The target was a cupin domain protein from Alphaproteobacteria: MKKLLTAVCAAALLSSPVLADAHKDDHIVFLGEVAWQDVIPGVQLALGWGGPAAGDDIWLLRMAPGVGIPSHAHTNDYWGLTIQGTWVHVHEDGSETATTAGDYAFVEGGVFHADRCDGEVVCIGLLDFDGERDAIFPE

The starting binder was an antibody Fv, numbered here sequentially along each chain: VH: QVQLVQSGAEVKKPGASVKVSCKAFGYTFTSHVMHWVRQAPGQGLEWVGWITPYYGSTNYAQKFQGRVTMTRDTSISTAYMELSRLRSDDTAVYYCARHNNKIWAFDIWGQGTMVTVSS VL: DIQMTQSPSSVSASVGDRVTIACRASESVYNFLNWYQQRPGKAPQLLIYAASSLQSGVPSRFSGSGSGTDFTLTINSLQPEDFATYYCQQGFGMTATFGGGTKLEIK

The predicted pose of the binder on its target:
Amino acid sequence: MKKLLTAVCAAALLSSPVLADAHKDDHIVFLGEVAWQDVIPGVQLALGWGGPAAGDDIWLLRMAPGVGIPSHAHTNDYWGLTIQGTWVHVHEDGSETATTAGDYAFVEGGVFHADRCDGEVVCIGLLDFDGERDAIFPE
Amino acid sequence: QVQLVQSGAEVKKPGASVKVSCKAFGYTFTSHVMHWVRQAPGQGLEWVGWITPYYGSTNYAQKFQGRVTMTRDTSISTAYMELSRLRSDDTAVYYCARHNNKIWAFDIWGQGTMVTVSS
Amino acid sequence: DIQMTQSPSSVSASVGDRVTIACRASESVYNFLNWYQQRPGKAPQLLIYAASSLQSGVPSRFSGSGSGTDFTLTINSLQPEDFATYYCQQGFGMTATFGGGTKLEIK
Repeated sequence: MKKLLTAVCAAALLSSPVLADAHKDDHIVFLGEVAWQDVIPGVQLALGWGGPAAGDDIWLLRMAPGVGIPSHAHTNDYWGLTIQGTWVHVHEDGSETATTAGDYAFVEGGVFHADRCDGEVVCIGLLDFDGERDAIFPE
Repeated sequence: QVQLVQSGAEVKKPGASVKVSCKAFGYTFTSHVMHWVRQAPGQGLEWVGWITPYYGSTNYAQKFQGRVTMTRDTSISTAYMELSRLRSDDTAVYYCARHNNKIWAFDIWGQGTMVTVSS
Repeated sequence: DIQMTQSPSSVSASVGDRVTIACRASESVYNFLNWYQQRPGKAPQLLIYAASSLQSGVPSRFSGSGSGTDFTLTINSLQPEDFATYYCQQGFGMTATFGGGTKLEIK
């Protein structure tokens, strides 16, 4: 009887035992069924996965066309994926980067930025935080 | 030129309803939140609530919950505020105000609509 | 609801004076604090947004300061057209509430 203990020590599959538990906590998000919560007028968030016990948060963001979020920062980093619309990232120096469906961005924790939805289409994005989501506003 | 033009003055009896209109000119109506603010004679400004013209979603000050309904018609760039079961202390000028989504303040105000509630 | 307290309720001053108006929030509104001027019989007009930023066209004699819960509007070298009522307004989160107003009267 041959044990399936392979000596493949450098494979990424062996370095990820946390990923082996993903099936126990499968979570499927249907955008038509999310619970959007208004956080500022014209902007909603929905928790996709996470919370305090998980240690990480995945949030969905929805912005009406022309609407935005004023300057803010987060404690933790996030990766943002644009699902729909033109999501404009306004950097701390005032420069702007537009993203559309399929584009993603890294947003560093502690750095002030703003967001805007340009064009005539609702902006939807996914924000994958490295930790709990918060918002920090300028003093 | 950007402006908000409101419907004319109204005189109502207690228990009636009033519907005030606010038509937007010179900007994309659906891209800015619309607020309603009232001012009783000789008194300060009192926030009534907001509507997002794109979604039609609303949020009302607790004092007005159950009596105020905000709606809009995007085809004519017009917001509405309806206040029901009117009382004499609802006598006020009612303003619409645009929330500017870049500066987070009410940068454009309508001229105001006087609503008088008397027996 | 966030409560906004404005003081004084009225102030008498002469042309050329410096006038200071205070606004306090019941909880932090960060810098989401705006100031409006209302002349008699007119709609309010935006003066200051984000606590300290002057709206376009507003004279530089107006200034705002503060953050969190305590805010101040200052009018340097008061002019005849400044006799009006002034309101602070918090725009944080899902609500927008006004202070009670400060009526500025000529002495």

The site covered several strands and loops. Heavy-chain Val33 and Trp50 lay against target Pro41, and light-chain Met94 ran along target Asp38, Val39 and Ile40. Heavy-chain Tyr54 and Tyr55 covered the patch around target Arg62, Ala64 and Pro65, while light-chain Tyr30, Phe32 and Phe92 gathered around target Phe137. All structures and binding effects were computed, not measured.

## Mutant 1: light-chain 30, 31 and 92

The light-chain changes were Tyr30 to Arg, Asn31 to Arg and Phe92 to Asp. Both rings had rested on target Phe137, while Asn31 grazed target Pro138 and Glu139. Computationally, this mutant bound less well than the start, which remained the running best. It could not be placed reliably, but trading two aromatic neighbours of Phe137 for charges probably cost hydrophobic packing.

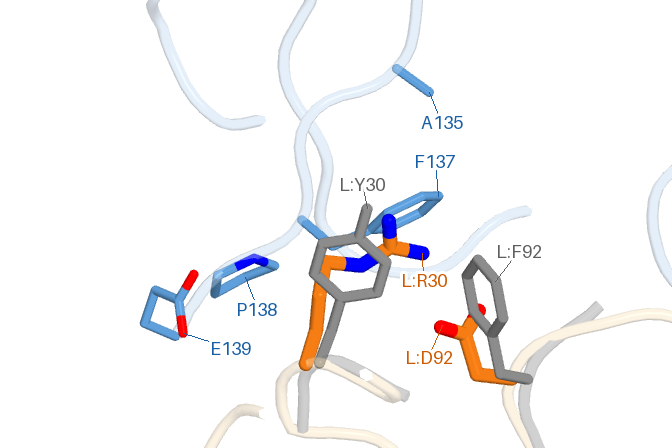
Light-chain Tyr30 to Arg and Phe92 to Asp are overlaid on the earlier pose, with old side chains gray, new ones orange, and target residues including Phe137 and Glu139 blue. Here and below, any dashes link polar atoms that lie close in one sampled model; some don't hold up in repeat predictions, and the text doesn't count them.

## Mutant 2: heavy-chain 31 and 57

Heavy-chain Ser31 to Arg came with heavy-chain Ser57 to Asn. Ser31 had hydrogen-bonded to the backbone of target Pro65, and Ser57 hardly reached target Asp38. The mutant showed better predicted binding and became the running best.

Arg31 lay against target Pro65 and Gly66 and hydrogen-bonded to the target Gly119 backbone. Hydrogen bonds also appeared between Asn57 and target Asp38, and between heavy-chain Tyr55 and the target Ala64 backbone. Longer polar side chains probably bridged gaps that serine could not, though their separate contributions were unresolved.

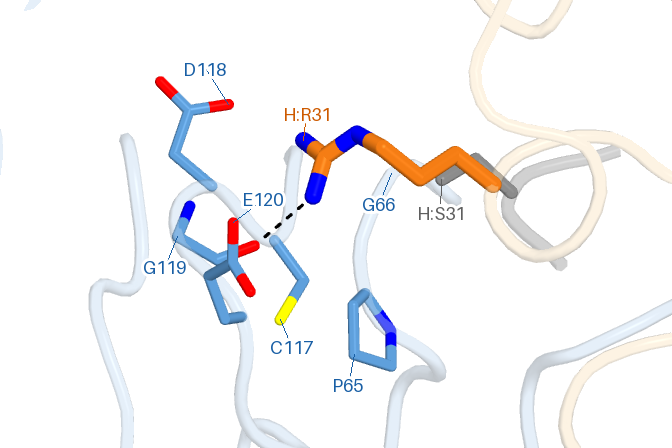
Heavy-chain Ser31 to Arg is shown beside target Pro65, Gly66 and Gly119.

## Mutant 3: heavy-chain 50

Heavy-chain Trp50 to Tyr altered a CDR-H2 ring that touched target Pro41. Predicted affinity fell far below the running best. No dependable pose emerged. Proline stacks well on aromatic faces, so the broad indole may have provided coverage that tyrosine could not.

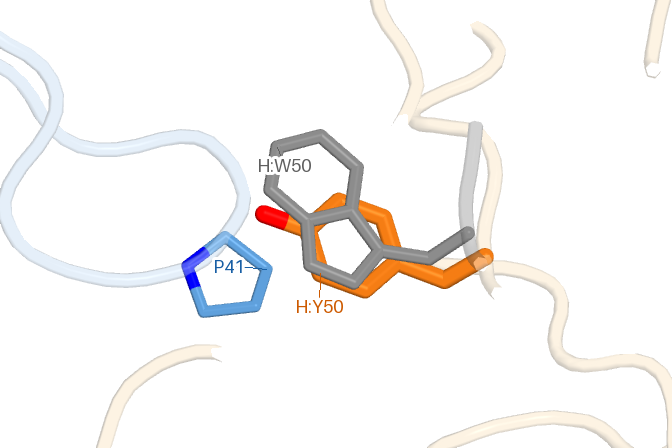
Heavy-chain Trp50 to Tyr is shown with target Pro41.

## Mutant 4: heavy-chain 52 and light-chain 92

This mutant paired heavy-chain Thr52 to Asp with light-chain Phe92 to Tyr. The old residues had contacted target Pro41 and Phe137, respectively. The computed effect on binding was strongly unfavorable, and the pose was uncertain. A carboxylate beside proline or a hydroxyl within the aromatic cluster could each have been costly to bury.

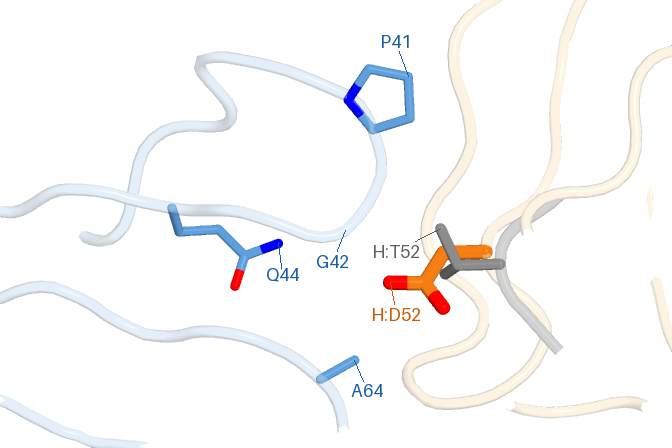
Heavy-chain Thr52 to Asp appears near target Pro41 and Gly42.

## Mutant 5: heavy-chain 55 and light-chain 30

The changes were heavy-chain Tyr55 to Gly and light-chain Tyr30 to Arg. Tyr55 had touched target Gly42, Gln44 and Ala64, hydrogen-bonding to the last two, and Tyr30 had met target Phe137. Bearing both, the binder was predicted to bind far less strongly than the running best. The model found no convincing pose. Losing either ring's contacts could have been responsible, as could the loop flexibility that glycine adds.

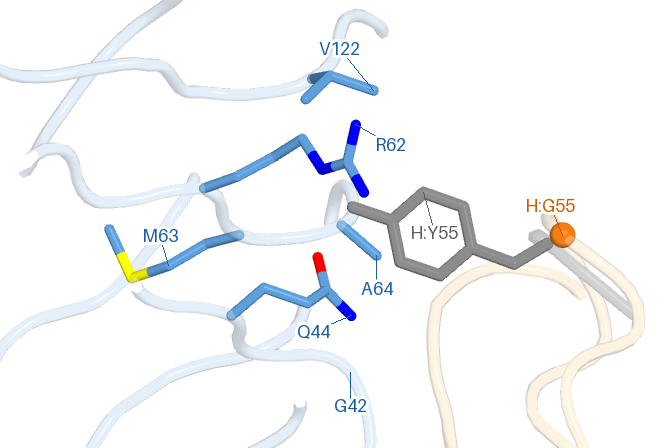
Heavy-chain Tyr55 to Gly is superimposed on the earlier pose near target Gln44, Arg62 and Ala64.

## Mutant 6: heavy-chain 33

Heavy-chain Val33 to Thr changed a CDR-H1 contact with target Pro41. In the calculation, this mutant bound much worse than the running best, with no trustworthy pose. Threonine replaces one valine methyl with a hydroxyl, but no contacts were available to explain so large a drop.

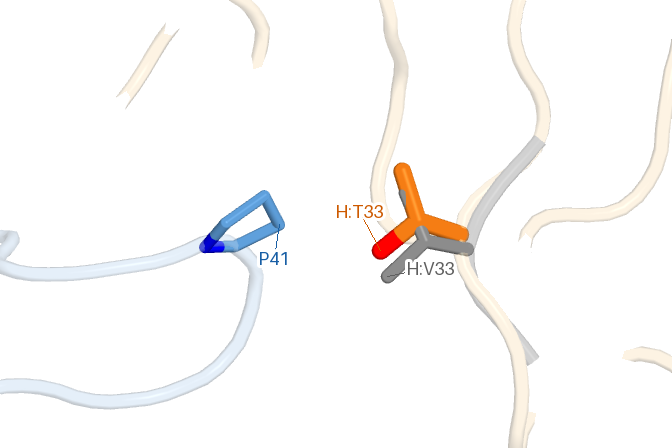
Heavy-chain Val33 to Thr is laid onto the earlier pose beside target Pro41.

## Mutant 7: light-chain 94

Light-chain Met94 to His replaced the CDR-L3 residue lying along target Asp38, Val39 and Ile40. The mutant showed far poorer predicted binding than the running best. Its placement was unresolved, but a rigid, polar imidazole plausibly fitted this partly greasy strand less well than flexible methionine.

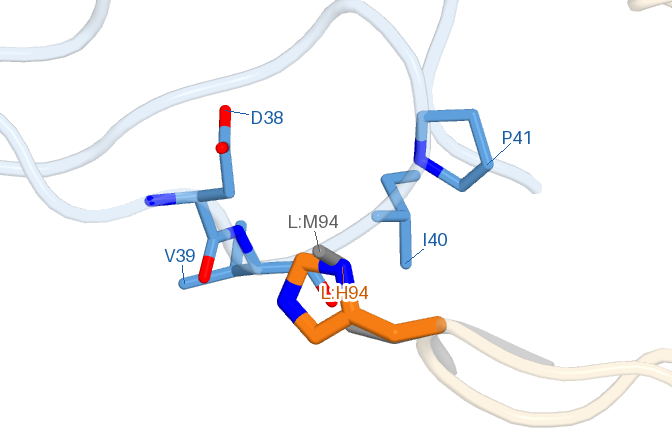
Light-chain Met94 to His is overlaid on the earlier pose along target Asp38 through Pro41.

## Mutant 8: light-chain 31 and 94

Light-chain Asn31 to Arg accompanied light-chain Met94 to Leu. Asn31 had only brushed target Pro138, while Met94 covered target Asp38 through Ile40. Modelled affinity improved, making this the running best.

Arg31 reached target Pro138 and Glu139, Leu94 kept methionine's partners, and heavy-chain Trp104 gained contact with target Ile69. A positive charge near glutamate may have helped, as may a less flexible hydrophobe on the strand.

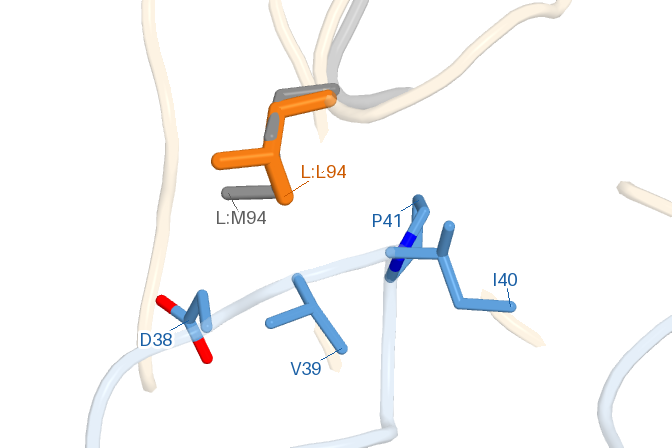
Light-chain Met94 to Leu is shown against target Asp38, Val39 and Ile40.

## Mutant 9: heavy-chain 31 and 33

Heavy-chain Arg31 to Ser was combined with heavy-chain Val33 to Thr. Arg31 had engaged target Pro65, Gly66 and Gly119, and Val33 had touched target Pro41. The predicted effect was roughly neutral, so the running best stood.

Ser31 made only glancing contact, while Thr33 still met target Pro41. The contacts did not explain the contrast with mutant 6. Tolerance for threonine apparently depended on the surrounding sequence, and the arginine seemed dispensable here.

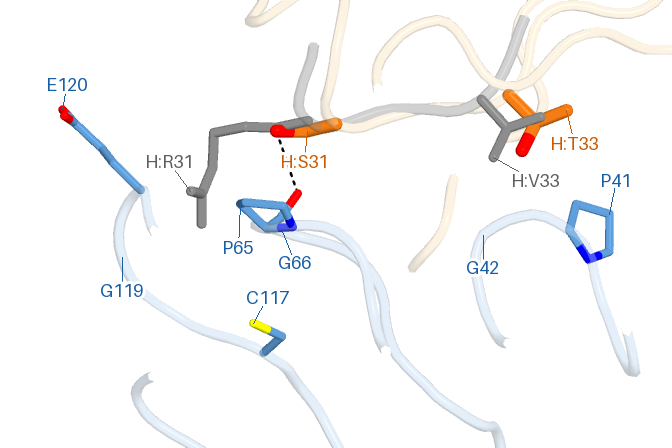
Heavy-chain Arg31 to Ser and Val33 to Thr appear with target Pro41, Pro65 and Gly119.

## Mutant 10: heavy-chain 54 and light-chain 94

Heavy-chain Tyr54 to Asp came with light-chain Leu94 to Met. Tyr54 had covered target Ala64, Pro65 and Val122, and Leu94 had lain along target Asp38 through Ile40. With these changes, the binder was expected to bind much more weakly than the running best.

Asp54 retained only target Pro65. Heavy-chain Tyr55 picked up target Val122 but lost its hydrogen bond to target Gln44. Since Met94 kept the same partners, replacing a ring with a charge on a nonpolar patch was the likelier cause.

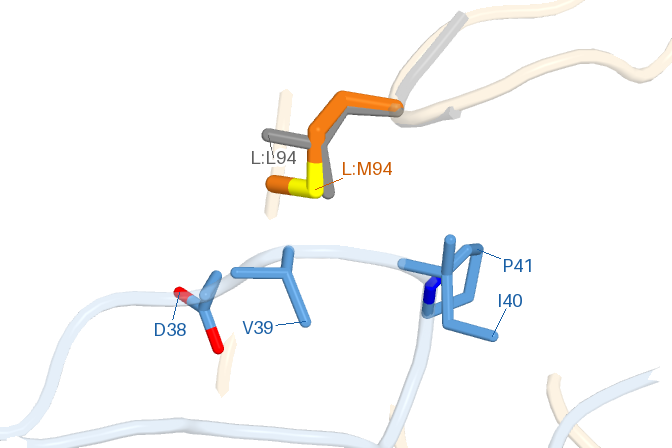
Light-chain Leu94 to Met is shown beside target Asp38 through Pro41.

## Mutant 11: heavy-chain 52

Heavy-chain Thr52 to Val altered a residue that now only skimmed target Pro41 and Gly42. Computationally, the mutant bound better than the running best and replaced it.

Val52 settled against both residues, and heavy-chain Trp50 gained target Asp38, although heavy-chain Tyr55 lost target Gln44. A methyl in place of a hydroxyl probably suited this nonpolar turn, consistent with the poor result for the mutant carrying Asp52.

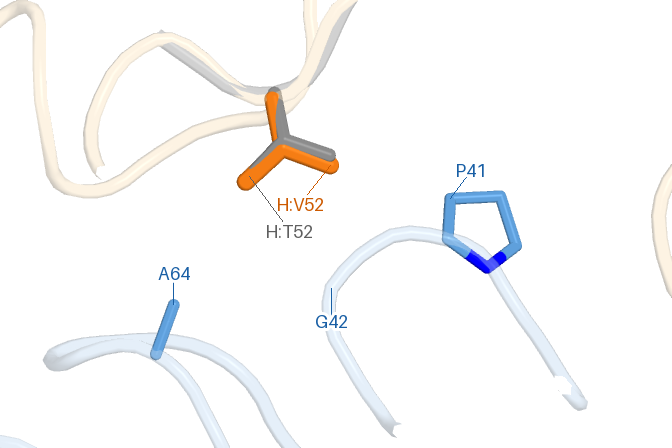
Heavy-chain Thr52 to Val appears with target Pro41, Gly42 and Ala64.

## Mutant 12: heavy-chain 31 and 54

The heavy-chain changes were Arg31 to Met and Tyr54 to Phe. Arg31 had contacted target Pro65, Gly66 and Gly119, and Tyr54 had covered target Ala64, Pro65 and Val122. The mutant showed essentially unchanged predicted binding and was not kept.

Met31 lost the hydrogen bond to target Gly119 but touched target Pro65, Gly66 and Glu120. Phe54 kept tyrosine's partners, suggesting that the ring mattered more than its hydroxyl.

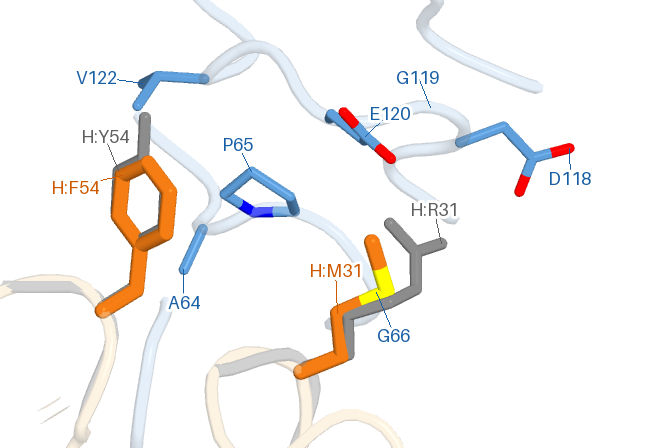
Heavy-chain Arg31 to Met and Tyr54 to Phe are shown around target Pro65, Glu120 and Val122.

## Mutant 13: heavy-chain 50 and 57

Heavy-chain Trp50 to Val was paired with heavy-chain Asn57 to Thr. Trp50 had touched target Asp38 and Pro41, and Asn57 had hydrogen-bonded to that aspartate. Computed affinity declined sharply from the running best.

Val50 still met target Pro41, but Thr57 had no lasting contact. Heavy-chain Tyr55 traded its hydrogen bond to target Ala64 for one to target Gln44. Both new side chains were probably too short to hold Asp38, and mutant 3 suggested that losing the indole alone could be costly.

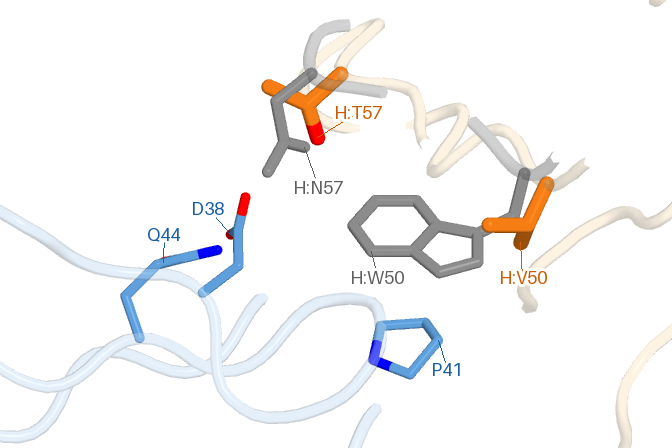
Heavy-chain Trp50 to Val and Asn57 to Thr appear near target Asp38 and Pro41.

## Mutant 14: heavy-chain 55, light-chain 31 and 93

This mutant combined heavy-chain Tyr55 to Asp with light-chain Arg31 to Lys and Gly93 to Leu. Tyr55 had contacted target Arg62 and Ala64, Arg31 had met target Glu139, and Gly93 had scarcely reached target Val39 through Pro41. Bearing all three changes, the binder was predicted to bind more strongly and became the running best.

Asp55 formed a salt bridge with target Arg62, Lys31 stayed on target Glu139, and Leu93 spanned target Ile40 and Phe137. Heavy-chain Val52, Tyr54 and Asn101 lost their contacts with target Pro41, Val122 and Val67, respectively. The charge pair and added hydrophobic bulk plausibly outweighed those losses, though no change was isolated.

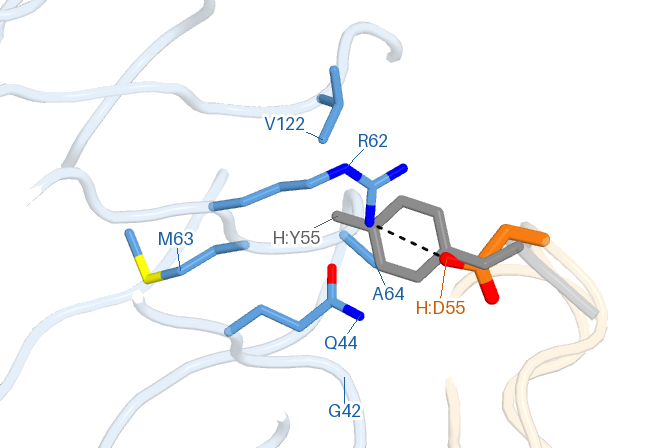
Heavy-chain Tyr55 to Asp is shown with target Gln44, Arg62 and Ala64.

## The overall best and the target's preferences

Mutant 14 was the overall best, with far better predicted binding than the start. It carried heavy-chain Arg31, Val52, Asp55 and Asn57, plus light-chain Lys31, Leu93 and Leu94: VH: QVQLVQSGAEVKKPGASVKVSCKAFGYTFTRHVMHWVRQAPGQGLEWVGWIVPYDGNTNYAQKFQGRVTMTRDTSISTAYMELSRLRSDDTAVYYCARHNNKIWAFDIWGQGTMVTVSS VL: DIQMTQSPSSVSASVGDRVTIACRASESVYKFLNWYQQRPGKAPQLLIYAASSLQSGVPSRFSGSGSGTDFTLTINSLQPEDFATYYCQQGFLLTATFGGGTKLEIK

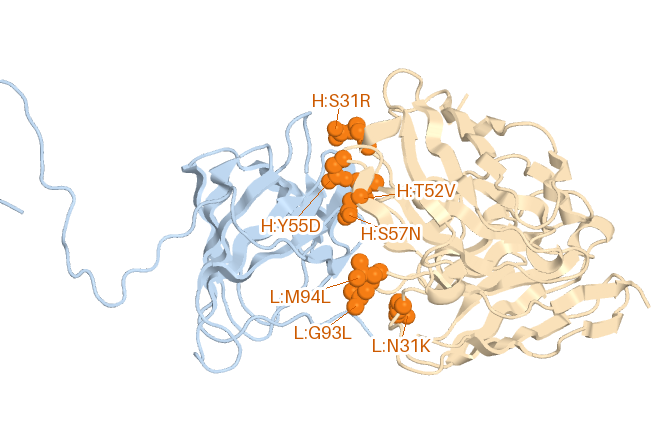
The whole complex shows the target in pale blue, the binder in pale orange and side chains differing from the start as orange spheres.

The predictions favored a hydrophobic core around target Ile40, Pro41 and Gly42: heavy-chain Trp50, Val52 and, less certainly, Val33, with light-chain Leu93 and Leu94. They also favored Tyr or Phe at heavy-chain 54 and light-chain aromatics around target Phe137. Heavy-chain Asn101 and Trp104 and light-chain Phe32 stayed in the interface but were never varied.

Around that core, the preferred designs had complementary polar partners: heavy-chain Asn57 for target Asp38, heavy-chain Asp55 for target Arg62, and a basic light-chain 31 near target Glu139. Heavy-chain 31 was permissive.

The clearest things to avoid were shrinking heavy-chain Trp50 and putting histidine at light-chain 94. Charges at heavy-chain 52 or 54 and light-chain 30 or 92 also looked unfavorable, though that evidence came only from combined changes.